The starting design is a nanobody that sits against a helical face of a response regulator from Comamonadaceae, mainly through its CDR2 and CDR3 loops.

Target: MHLQAYVIEDNPTIRENLVGTLEELTSVRVAGTSATEDEAIGWIEANPDGWDLVIVDLFLKQGSGIHLAERIARRRPSQKIVVFSNYINPSVRKRCAQIGVDAVFDKSTEIDALVDYCAHQCFRIAQAHREAA

Starting nanobody: QVQLQESGGGLVQAGGSLRLSCAASGSKFSIRSAGWYRQAPGKQRELVAHSFITMPPAYADSVKGRFTISRDNAKNTVYLQMNSLKPEDTAVYYCNAVLRRGSGILKKYWGQGTQVTVSS

Folding the sequences together gives this model.
Amino acid sequence: MHLQAYVIEDNPTIRENLVGTLEELTSVRVAGTSATEDEAIGWIEANPDGWDLVIVDLFLKQGSGIHLAERIARRRPSQKIVVFSNYINPSVRKRCAQIGVDAVFDKSTEIDALVDYCAHQCFRIAQAHREAA
Amino acid sequence: QVQLQESGGGLVQAGGSLRLSCAASGSKFSIRSAGWYRQAPGKQRELVAHSFITMPPAYADSVKGRFTISRDNAKNTVYLQMNSLKPEDTAVYYCNAVLRRGSGILKKYWGQGTQVTVSS
């Protein structure tokens, strides 16, 4: 069973590289991507049980990643929202925590940590499925 | 070229212990995330244990309390301490690791495997 991830990132090169990295280095399956807040909301509303992890860039050309995170904060306990963005500082981390974001990763320094987090989530989900069987 | 080298396998009596090691070949590579998988004849490869950078390690239910994964960053090596071995633990054990060269791109590699045989 693969962890179903959804990625919101408007830079196509960064988006393609991120998807490739996650699917190569972890057992994540990226179920979809979008470049805008509105596309992401549309997909999430159409697929309320179709995702285990959403990866959000805070700085989008159309829409706002922080507003997106607020709009989807109500979710099943097993569903995780993480931020992967530039310009992460303590104020941004505190605001993300207040919204209910599960983790925050800086694009310039924390790709290793994001991959590690995703891999751990894959094992958590796989173990939960074994126990339910 | 980069390879993961497993060692420490062998024949052991039930109740015994073995320690597996997994080291990356080449001085410029660092192990970031790594784990052990095993495959018995006619079965699918399964997770045994996985060591994460920042998260707690994960273990298969069948090995919890008996196996311990650890790492030595100075030696760039991941270990699997296997205690209280059972015949059901008989398999080829494979190391799987994400490696980074210096500050470069991350890549995932598999080792060649090391045989563990537990006799009753």

Numbering runs sequentially along each chain, not by an antibody scheme. In CDR2, F52 lies across the target's D116, A119, H120 and F123, with H50, I53 and M55 packing alongside. R32 in CDR1 and R100 in CDR3 form salt bridges with target D112, while CDR3's L106 and K108 rest on target L25. The framework reaches the target's F123 and Q127.

All structures and binding effects here are computed, and none are measured. Each trial is compared with the parent, the best design so far, and its swaps carry forward only if it becomes the new parent.

Trial 1 swaps F to Y at position 52 and I to M at position 53, both in CDR2, and is about level with the parent by the score. M53 keeps the backbone hydrogen bond to target D116 and adds packing on D112 and A113, but Y52 and H50 both lose target F123. Gains and losses may cancel.

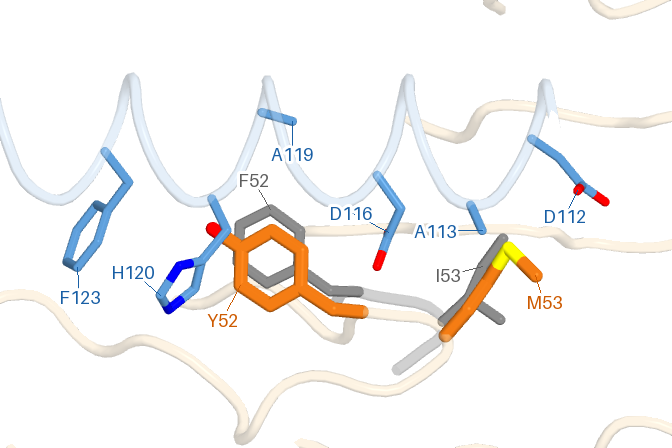
F to Y at 52 and I to M at 53 near target D112, D116 and F123, with old side chains gray, new ones orange and target residues blue. Only one of the repeated predictions is pictured each time, with dashes for its possible hydrogen bonds; the text follows the consensus of the predictions, so the two can differ.

Trial 2, I to L at position 53 and T to R at position 54, is superior by the score and becomes the parent. T54 only grazed target D116, whereas R54 forms a salt bridge with E110, packs on A113 and makes a backbone hydrogen bond to D116. L53 adds packing on target D112, though K108 loses its hydrogen bond to target L25's backbone. A long cation plausibly suits this acidic patch, but the swaps share the credit.

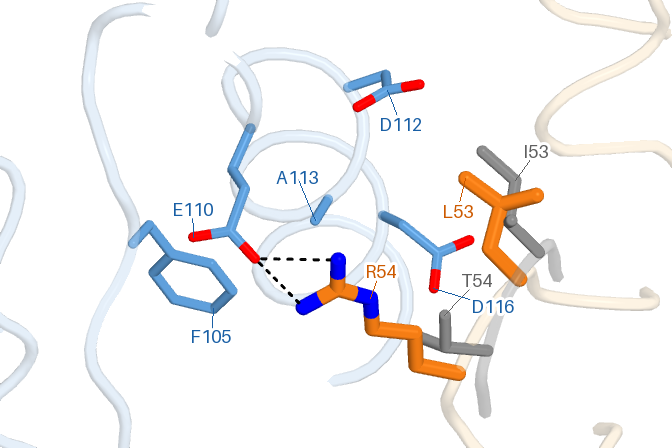
I to L at 53 and T to R at 54 beside target E110, D112, A113 and D116.

Trial 3 combines F to P at position 52 with M to F at position 55. By the score it is far inferior. The modelling finds no reliable placement for the nanobody. Proline removes a broad ring and constrains the backbone, a likely problem, though replacing M55 against target Y117 and H120 could also contribute.

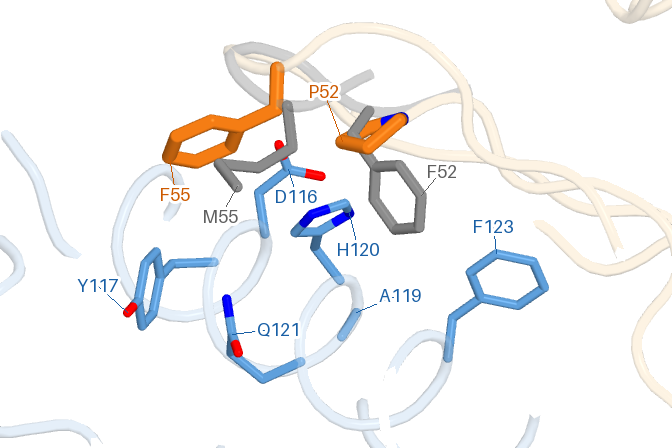
F to P at 52 and M to F at 55, with target D116, Y117, H120 and F123.

Trial 4 makes just F to N at position 52 and is far inferior by the score. The binding pose is uncertain, so no new contacts can be read. This lone swap shows that position 52 matters: a small polar amide presumably cannot cover the target's helix as the ring does.

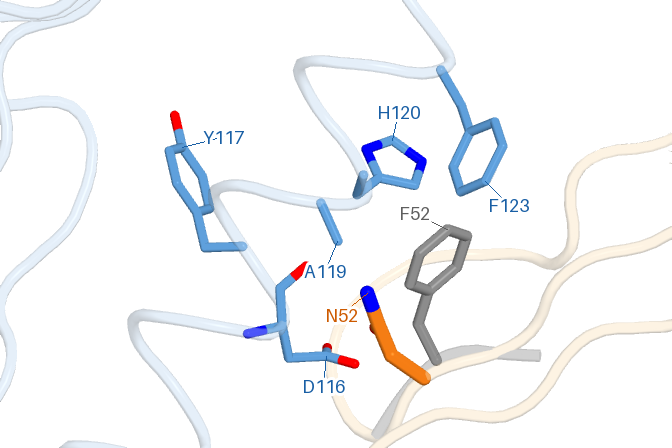
F to N at 52, laid onto the parent's pose, near target D116, A119, H120 and F123.

In trial 5, F to L at position 52 and P to V at position 56 give a design far inferior by the score. It has no dependable pose. Leucine is hydrophobic but lacks a flat aromatic face, which may be what the target needs here. P56 only brushed target H120, yet it could be shaping CDR2, so the blame stays shared.

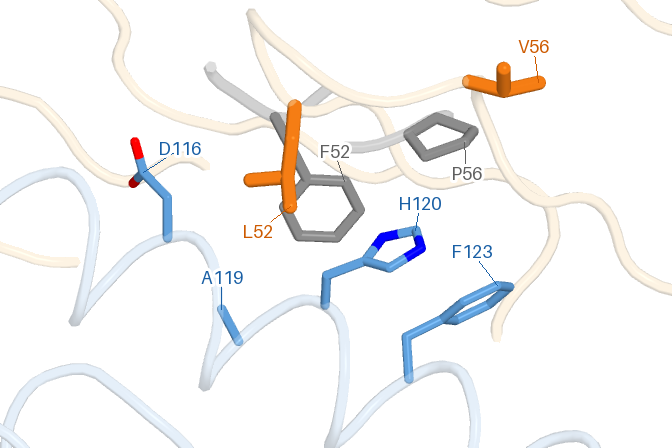
F to L at 52 and P to V at 56, with target D116, A119, H120 and F123.

Trial 6 swaps M to Y at position 55, and the score rates it far superior, making it the parent. Y55 keeps methionine's packing on target Y117 and H120 and extends it to D116. K108 also regains its hydrogen bond to target L25's backbone. A ring with a polar tip seems well matched to this partly aromatic, partly charged surface.

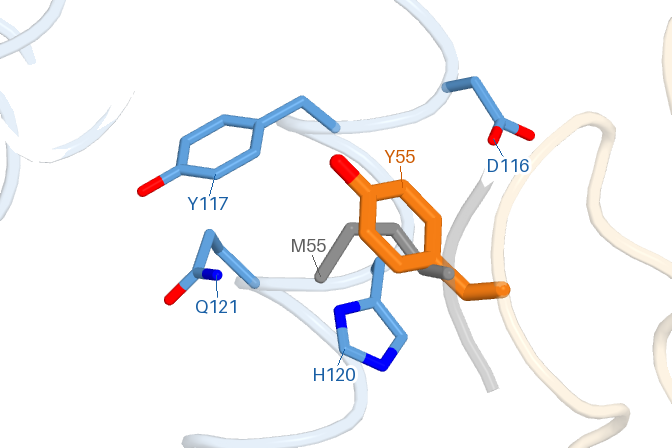
M to Y at 55 against target D116, Y117 and H120.

Trial 7 changes L to T at position 106 and K to R at position 108, in CDR3, and comes out inferior by the score. L106 packed on target L25, D112 and V115, while the shorter T106 only skims L25 and D112. R108 preserves lysine's contacts, and R100 adds packing on target D112. The lost hydrophobic cover is the likelier cause.

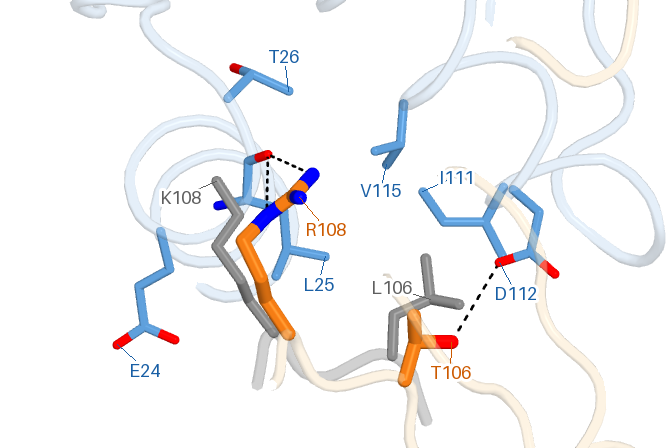
L to T at 106 and K to R at 108 near target L25, D112 and V115.

Trial 8 pairs F to Y at position 52 with Y to F at position 55. The result is inferior by the score. Y52 gives up target F123, and F55 holds Y117 and H120 but loses D116. The swaps effectively move a hydroxyl from one ring to the other, and either end of that move could be costly.

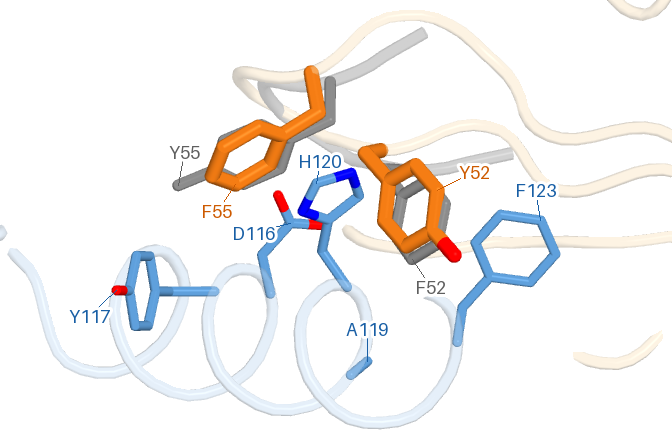
F to Y at 52 and Y to F at 55 beside target D116, Y117, H120 and F123.

With L to I at position 53 and R to E at position 54, trial 9 is inferior by the score. I53 makes the same contacts as leucine. E54 retains the backbone hydrogen bond to target D116 but loses the E110 salt bridge and the A113 packing. An acid among the target's acids probably explains the drop.

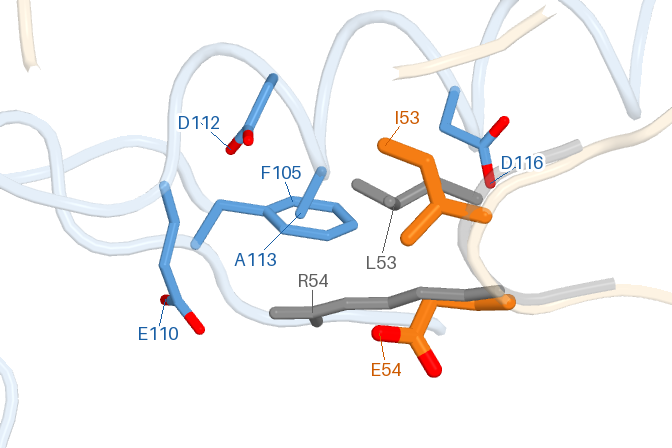
L to I at 53 and R to E at 54 near target E110, D112, A113 and D116.

Trial 10 introduces Y to W at position 55 and K to Y at position 107, and the score finds it inferior. W55 packs on target Y117 and H120 but misses D116, and Y107 loses lysine's faint touch on target L25. L53's packing on D112, R54's on A113 and K108's hydrogen bond also go. The larger ring may unsettle the fit, though it is not tested alone.

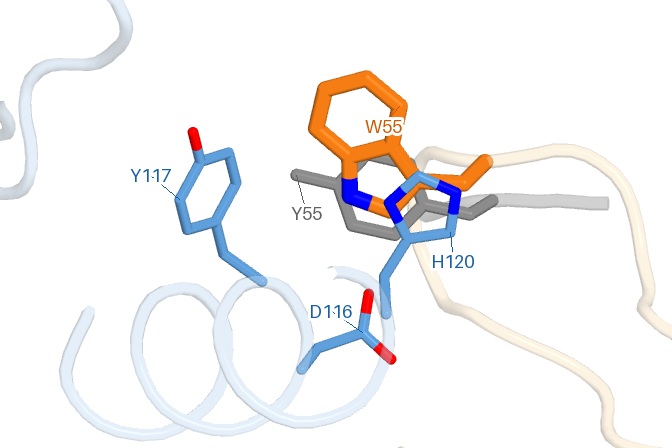
Y to W at 55 with target D116, Y117 and H120.

Trial 11 swaps S to I at position 33 in CDR1 and V to I at position 98 in CDR3. Superior by the score, it takes over as parent. The old side chains hardly reached the target, but I33 packs on its V115 and D116, and I98 on its L25. In the framework, D61 gains a salt bridge with target R130 while L47 leaves F123. Both isoleucines plausibly fill gaps over hydrophobic surface, and their shares cannot be separated.

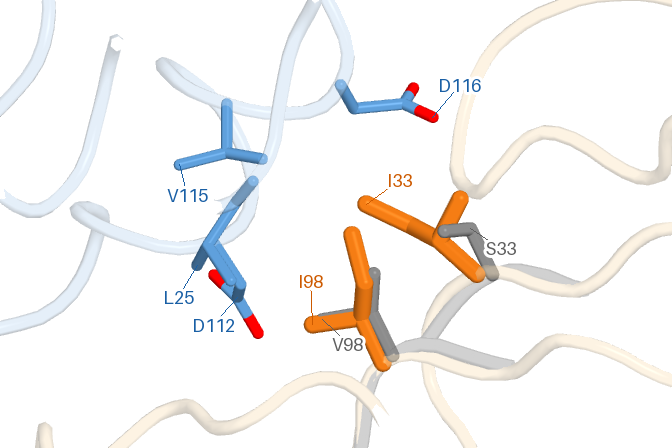
S to I at 33 and V to I at 98 against target L25, V115 and D116.

Trial 12, I to M at position 98, roughly ties by the score, so the parent stays. M98 reaches target V115 as well as L25, and L47 returns to target F123. However, D61 loses its salt bridge and L106 loses target I111. The extra reach appears to be an even trade.

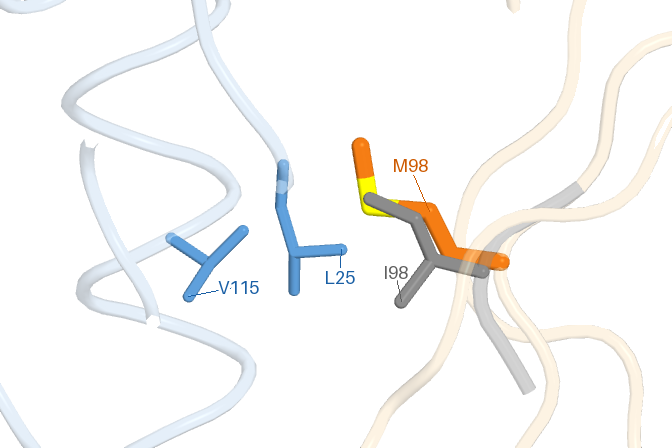
I to M at 98 beside target L25 and V115.

Trial 13 takes F to Y at position 52 and A to M at position 58, and proves inferior by the score. Y52 contacts the same target residues as this parent's F52, which no longer packs on F123. M58 extends alanine's contact with target F123 to H120 and R124, but the D61 salt bridge disappears. The added packing evidently does not make up for that loss, the hydroxyl, or both.

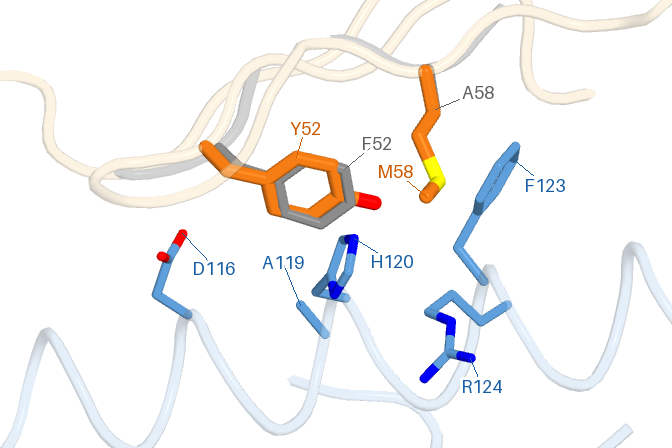
F to Y at 52 and A to M at 58 near target H120, F123 and R124.

In trial 14, S to A at position 30 and F to Y at position 52 leave the design inferior by the score. Neither residue at 30 has a lasting target contact, and Y52 still packs on target D116, A119 and H120. The contacts do not explain the result. Since no design with Y52 beats its parent, the hydroxyl is the natural suspect.

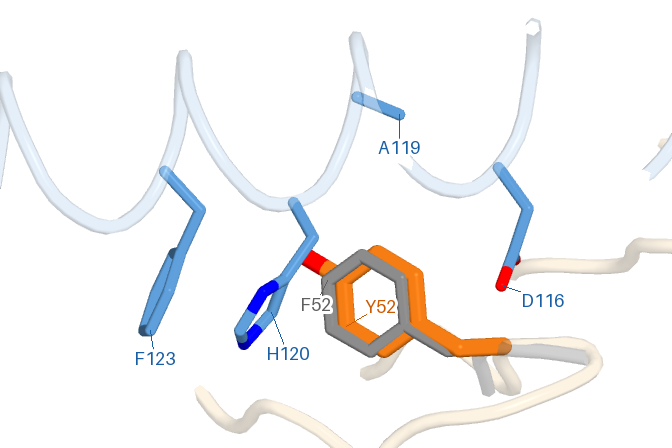
F to Y at 52 with target D116, A119, H120 and F123.

Trial 15 swaps Y to I at position 55 and L to I at position 106, and is far inferior by the score. No trustworthy pose emerges. In the parent, Y55 covers target D116, Y117 and H120, and L106 covers L25, I111, D112 and V115. Isoleucine branches close to the backbone and may fit either site poorly.

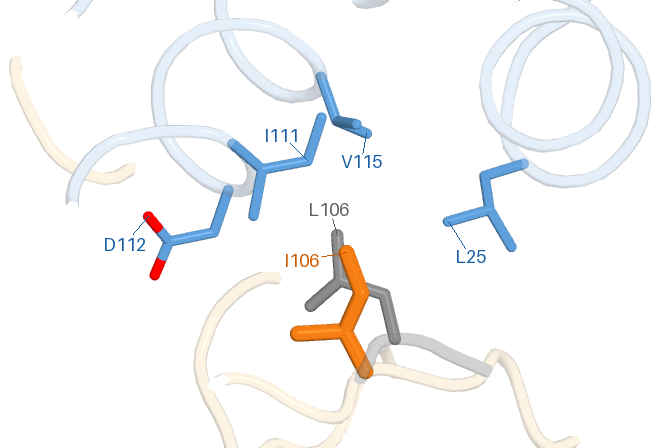
L to I at 106 near target L25, I111, D112 and V115.

The best design overall comes from trial 11. It carries S to I at 33, I to L at 53, T to R at 54, M to Y at 55 and V to I at 98. It is far superior to the start by the score, and its interface is predicted with confidence.

Final nanobody: QVQLQESGGGLVQAGGSLRLSCAASGSKFSIRIAGWYRQAPGKQRELVAHSFLRYPPAYADSVKGRFTISRDNAKNTVYLQMNSLKPEDTAVYYCNAILRRGSGILKKYWGQGTQVTVSS

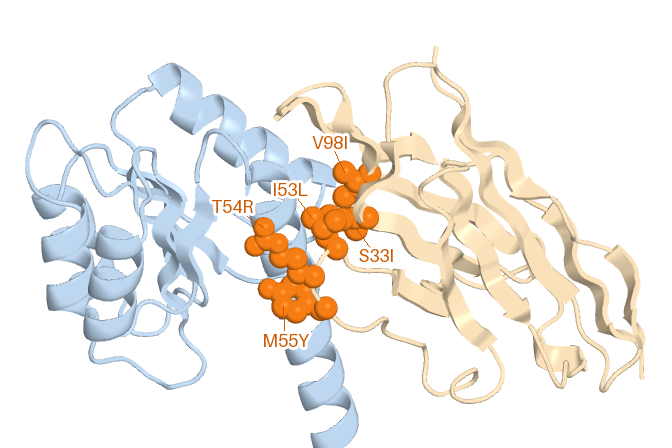
The final complex, with the target pale blue, the nanobody pale orange and side chains that differ from the start as orange spheres.

For this target, the predictions favor aromatic cover of the helix around its D116 and H120, with phenylalanine at binder position 52 and tyrosine at 55. They favor positive charge toward its acidic patch, with R54 meeting E110 and both R32 and R100 meeting D112, backed by backbone hydrogen bonds from 53 and 54 to D116. The target's hydrophobic L25, I111 and V115 suit aliphatic side chains: leucine at 106, isoleucine at 33, and isoleucine or methionine at 98.

The predictions weigh most heavily against losing the ring at 52. With less certainty, because these swaps came in pairs, they also disfavor tyrosine at 52, an acid at 54, phenylalanine, tryptophan or isoleucine at 55, and threonine or isoleucine at 106.